The target is TsaE, a tRNA threonylcarbamoyladenosine biosynthesis protein from Alkalispirochaeta. Its site combines loops and helices that present aromatic, aliphatic and charged side chains to the binder, an antibody Fv.

Target sequence: MIITLQGDLGAGKSVFARALGRALGVEEPMPSPTFSLVHEYQGRLPLLHIDLYRLSGEDEFDLLGLEEAMEGAATLVEWPERAPRLLEEAAVRVTITIASQAPHPHDQIRTITIE

Starting Fv: VH: QVQLVESGGVVVQPGGSLRLSCAASGFIDNVVADHWVRQAPGKGLEWVSLISYEEGETHYSDSVKGRFTISRDNSKNSLYLQMNSLRTEDTALYYCAKELADPETGKPTYAWGQGTLVTVSS VL: QSVLTQPPSASGTPGQRVTISCSGSSANIVILSVNWYQHLPGTAPKLLIYSNDLRPSGVPDRFSGSKSGTSASLAISGLQSEDEADYYCAAFVVGRPYVFGGGTKLTVL

The target's loops contribute L9, F35, L37 and the stretch from Y53 to S56, while its helices supply R18, E60, L63, L64 and R82. Numbering is sequential along each chain, without an antibody scheme, and binder residues are marked heavy-chain or light-chain. All structures and effects on binding described here are computed predictions, with no laboratory measurement behind them.

Trial 1 makes heavy-chain S52M/light-chain L32R in the starting design. The serine rests against target F35, and the leucine against target E60 and L64. The pair is predicted to be very damaging. The model cannot place the binder reliably, so there are no new contacts to explain the loss.

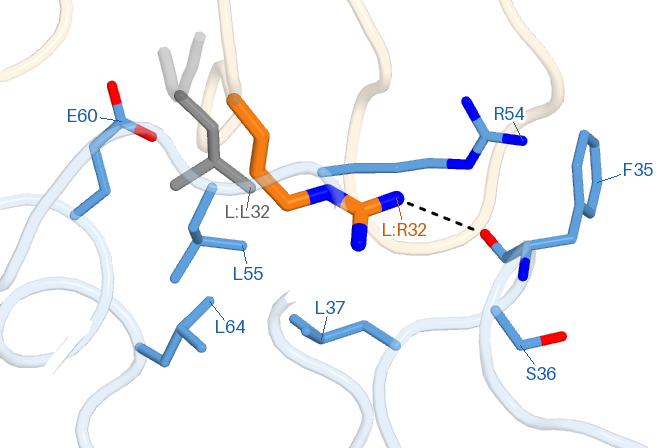
Light-chain L32R is shown with the old side chain gray, the new one orange and target residues, including R54, E60 and L64, blue. Here and below, any dashes link polar atoms that lie close in one sampled model; the text goes by what most predictions agree on, which may be fewer bonds.

Trial 2, also on the starting design, is light-chain S33G/R96L. The serine hydrogen-bonds to target S56, while the arginine has no lasting contact. Predicted affinity increases greatly, and this design becomes the running best. The glycine backbone bonds to target E60, and the leucine makes no steady contact. The third heavy-chain loop also engages: its A101 meets target Y53, its G106 backbone bonds to target R82, and its K107 bonds to the backbone of target S56. Removing the serine side chain may let the Fv settle closer, though either substitution could be responsible.

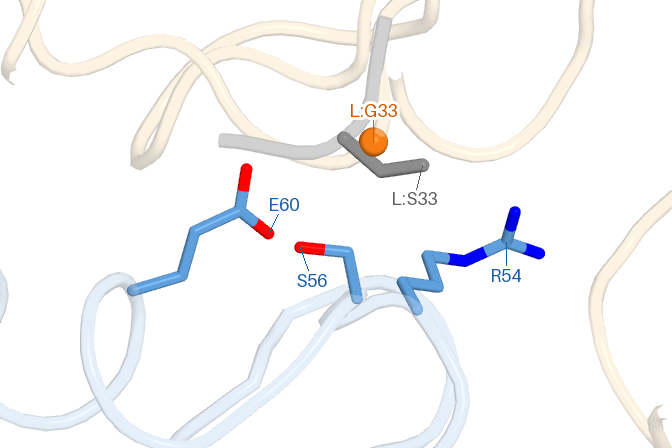
Light-chain S33G is shown with target R54, S56 and E60.

Trial 3 introduces light-chain N52G/F92W. The asparagine hydrogen-bonds to target S56 and E60, and the phenylalanine lies against target R54. The change is expected to hurt. Tryptophan keeps that contact and adds target F35, but glycine only brushes target S56. The lost hydrogen bonds plausibly outweigh the extra aromatic surface.

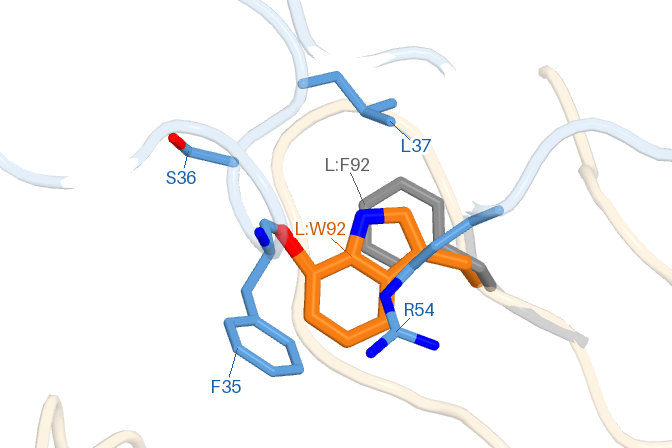
Light-chain F92W appears with target F35, L37 and R54.

In trial 4, heavy-chain V31I/A33P replaces a valine that grazes target L9 and an alanine that sits against target F35. By the model, the result is much less likely to bind. Both new residues keep similar contacts, but heavy-chain V32 loses target L9 and Y53, and heavy-chain H59 loses target F35. Proline restricts the backbone and may displace the neighbouring valine.

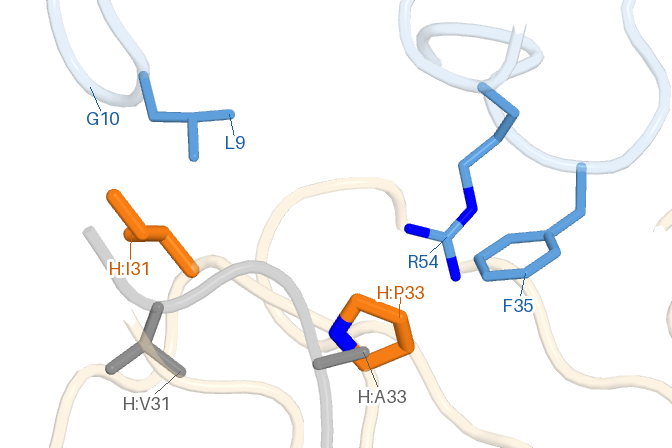
Heavy-chain V31I/A33P is drawn with target L9, G10, F35 and R54.

Trial 5 tests light-chain I31H/F92I, where the original isoleucine skims target E60 and the phenylalanine leans on target R54. Predicted affinity decreases. Histidine remains peripheral, and the new isoleucine touches target L37 and R54, while heavy-chain A101 leaves target Y53. A branched side chain may cover arginine less well than a flat ring does.

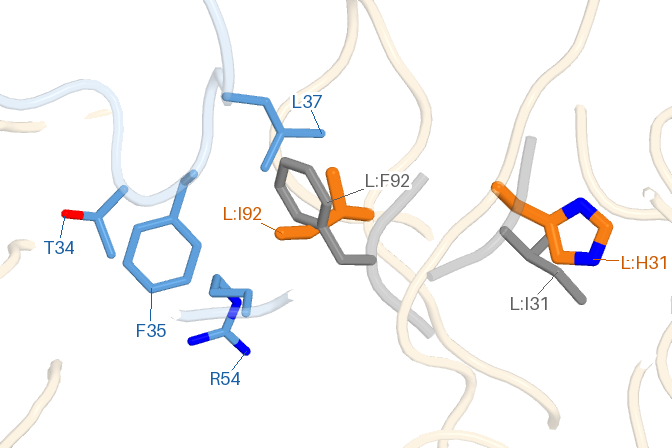
Light-chain I31H/F92I is shown with target F35, L37 and R54.

Trial 6 combines heavy-chain A33S/light-chain N52D. The alanine contacts target F35, and the asparagine bonds to target S56 and E60. The combination is predicted to be strongly damaging. Serine stays against the ring, and aspartate keeps the bond to target S56 but puts a negative charge beside target E60. Exchanging a hydrogen-bond donor for a repelling carboxylate is a likely cost.

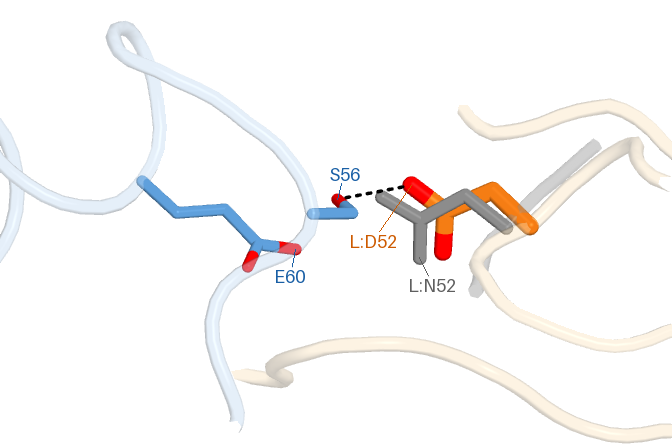
Light-chain N52D appears with target S56 and E60.

Trial 7 is heavy-chain Y110N/light-chain L32T. The tyrosine lightly touches target R54, and the leucine lies on target E60 and L64. Predicted affinity decreases sharply. Asparagine finds no steady partner, threonine shifts to target R54, and the three heavy-chain contacts gained in trial 2 disappear. New contacts elsewhere suggest a shifted Fv, with too little gained to compensate.

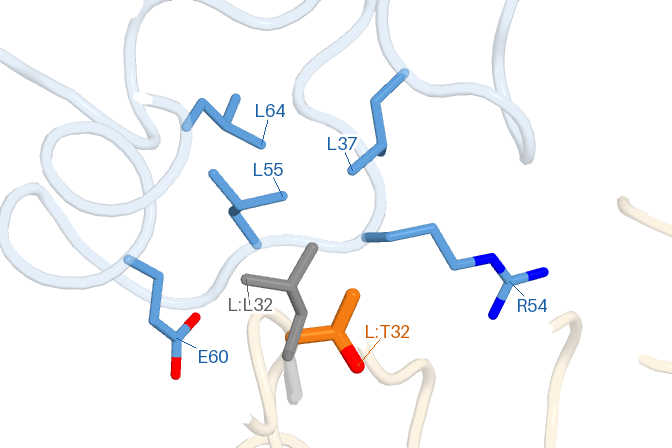
Light-chain L32T is drawn with target R54, E60 and L64.

Trial 8 applies heavy-chain S52I/light-chain F92Y to residues touching target F35 and R54, respectively. These substitutions are expected to hurt considerably. Tyrosine adds a hydrogen bond to target R54 and reaches target F35, but isoleucine scarcely meets that ring, and heavy-chain A33 loses it. Together with trial 1, this suggests little room for bulk at heavy-chain position 52, although neither trial isolates it.

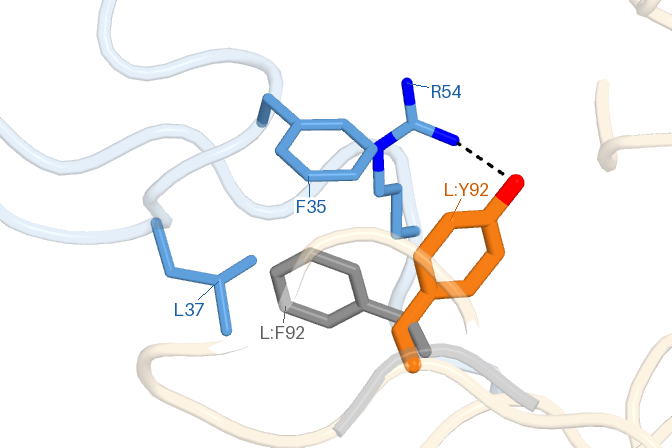
Light-chain F92Y is shown with target F35, L37 and R54.

In trial 9, heavy-chain A33M/Y110E alters the alanine against target F35 and the tyrosine at the edge of target R54. The model makes this design far less likely to bind. Methionine reaches both target residues, while glutamate holds neither. Heavy-chain H59, A101 and G106 lose target F35, Y53 and R82, respectively. As in trial 7, replacing the tyrosine may remove support from the third heavy-chain loop.

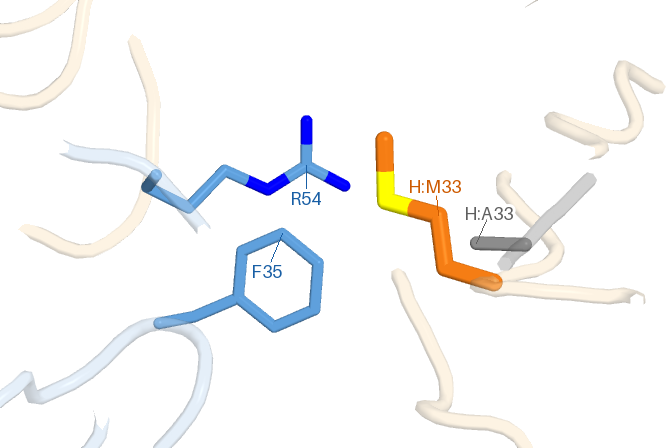
Heavy-chain A33M appears with target F35 and R54.

Trial 10 makes heavy-chain K107G/light-chain L32I. The lysine bonds to the backbone of target S56 and lies against target R82 despite their like charges; the leucine contacts target E60 and L64. Predicted affinity decreases steeply. Isoleucine keeps the leucine's partners and adds target L55, but glycine has no stable contact. Heavy-chain A101 and P108 leave target Y53, and heavy-chain G106 leaves target R82, suggesting that the lysine anchors its loop.

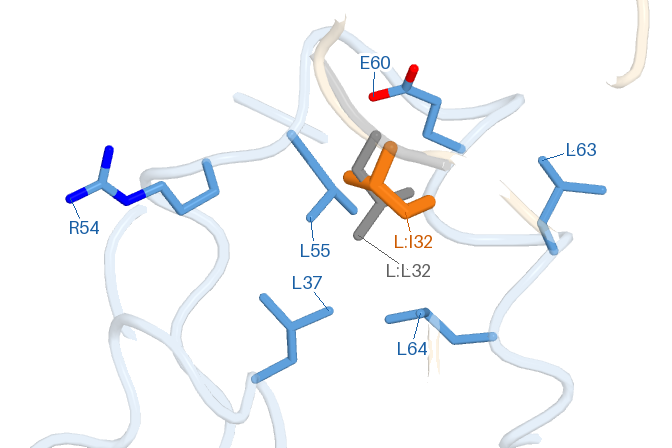
Light-chain L32I is drawn with target L55, E60 and L64.

Trial 11, heavy-chain V32Q/P108M, changes two residues that touch target Y53, the valine also meeting target L9. It is predicted to be highly damaging. Glutamine retains only target L9, and methionine just skims target Y53 and R54. Heavy-chain A101 also loses target Y53, and contacts around target F35 rearrange. Stripping nonpolar cover from the tyrosine probably contributes.

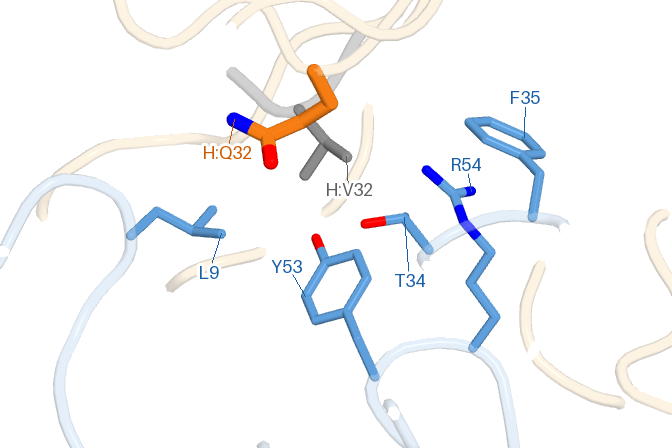
Heavy-chain V32Q is shown with target L9, F35 and Y53.

Trial 12 introduces heavy-chain T109I/light-chain P97L at two positions without steady target contacts. The pair is predicted to be advantageous and joins light-chain S33G/R96L in the running best. The new leucine rests on target F35, while the isoleucine still has no lasting partner. Light-chain L32 gains target L55, and heavy-chain A33 loses target F35. Better hydrophobic cover of that ring is a plausible reason, but an indirect effect of the isoleucine cannot be excluded.

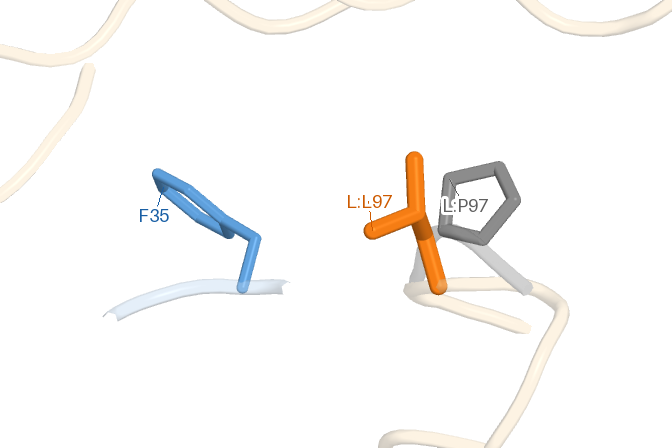
Light-chain P97L appears with target F35.

Trial 13 tests heavy-chain V31I/K107E. The valine grazes target L9, while the lysine bonds to the backbone of target S56 and touches target R82. The change is expected to hurt badly. Neither new residue holds the target, and heavy-chain G106 loses its bond to target R82. Although glutamate could attract that arginine, this trial and trial 10 suggest that lysine's reach and hydrogen-bond donation matter more.

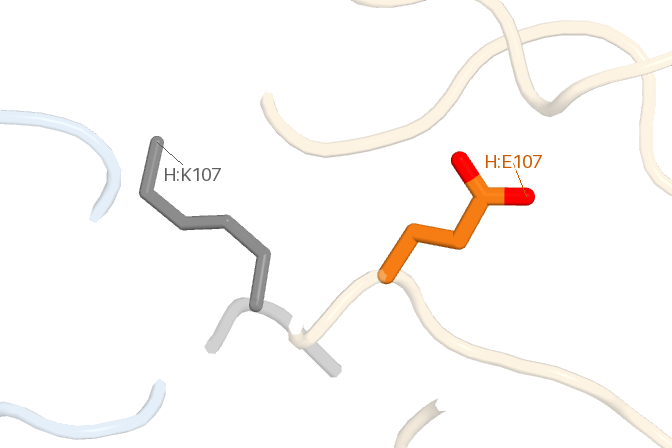
Heavy-chain K107E is shown with the old binder laid onto the new pose and no target residue near enough to draw.

Trial 14 is heavy-chain E99L/L100M. The glutamate forms a salt bridge with target R54, and the leucine brushes target Y53. By the model, binding becomes much less likely. No dependable arrangement of the complex emerges, so the new contacts are unknown. Leucine cannot balance arginine's charge, which makes the missing salt bridge a reasonable suspect.

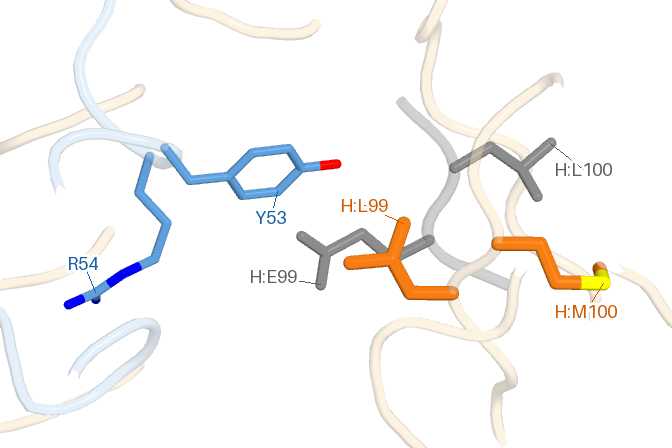
Heavy-chain E99L/L100M is drawn with target Y53 and R54.

In trial 15, heavy-chain E54N/P108M replaces a glutamate at the fringe of target G10 and the proline against target Y53. Predicted affinity decreases markedly. Asparagine makes no steady contact, and methionine again only skims target Y53 and R54. Heavy-chain E55 loses its salt bridge to target R18 and its bond to the backbone of target S32. As in trial 11, compact, rigid proline may fit the tyrosine better than a flexible chain.

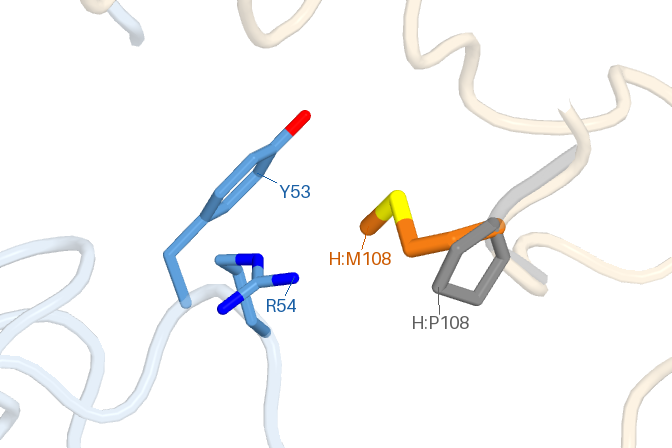
Heavy-chain P108M appears with target Y53 and R54, the old binder laid onto the new pose.

Trial 16 makes heavy-chain H59F/P108V, where histidine contacts target F35 and proline contacts target Y53. The pair is predicted to be severely damaging. The binder's placement is too uncertain for contacts to explain this, although the result is consistent with a preference for the proline.

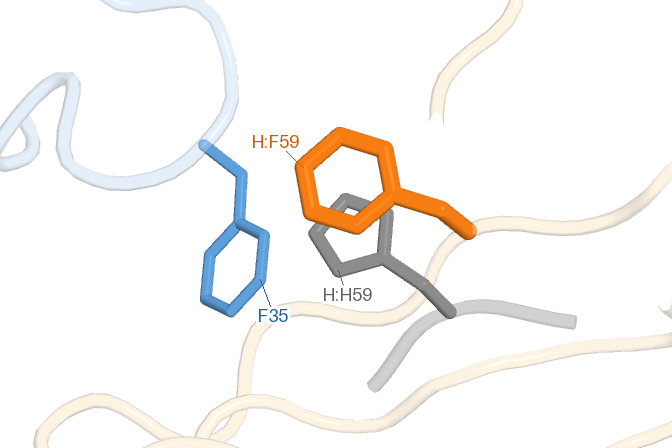
Heavy-chain H59F is shown with target F35.

The best design overall comes from trial 12 and carries heavy-chain T109I with light-chain S33G/R96L/P97L. Its predicted affinity is far above that of the starting Fv, and its interface is modelled with confidence.

Final Fv: VH: QVQLVESGGVVVQPGGSLRLSCAASGFIDNVVADHWVRQAPGKGLEWVSLISYEEGETHYSDSVKGRFTISRDNSKNSLYLQMNSLRTEDTALYYCAKELADPETGKPIYAWGQGTLVTVSS VL: QSVLTQPPSASGTPGQRVTISCSGSSANIVILGVNWYQHLPGTAPKLLIYSNDLRPSGVPDRFSGSKSGTSASLAISGLQSEDEADYYCAAFVVGLLYVFGGGTKLTVL

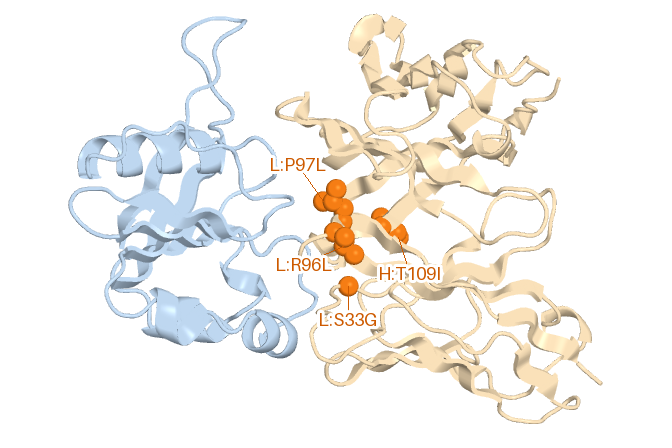
The whole final complex is shown with the target pale blue, the binder pale orange and side chains that differ from the start as orange spheres.

The predictions favor a binder that surrounds target F35 and Y53 with closely fitting side chains. Target F35 is met by heavy-chain L50, a small S52 and H59, together with light-chain L97 and an aromatic F92. Target Y53 takes the compact, nonpolar heavy-chain V32, A101 and P108. Aliphatic light-chain V30 and L32 cover target L63 and L55, respectively.

Around these patches, the predictions favor matched polar partners. Heavy-chain E99 and E55 pair with target R54 and R18, while heavy-chain G106 and K107 bond to target R82 and S56. Target E60 takes light-chain K67, the neutral amide of light-chain N52 and the backbone of light-chain G33.

Because the substitutions come in pairs, the cautions about single positions are inferences. The predictions disfavor a negative charge beside target E60, bulk at heavy-chain position 52, and replacement of heavy-chain A33, E99, K107, P108 or Y110, or of light-chain L32, N52 or F92. An added local contact is not expected to help when it comes with loosening the third heavy-chain loop from the target.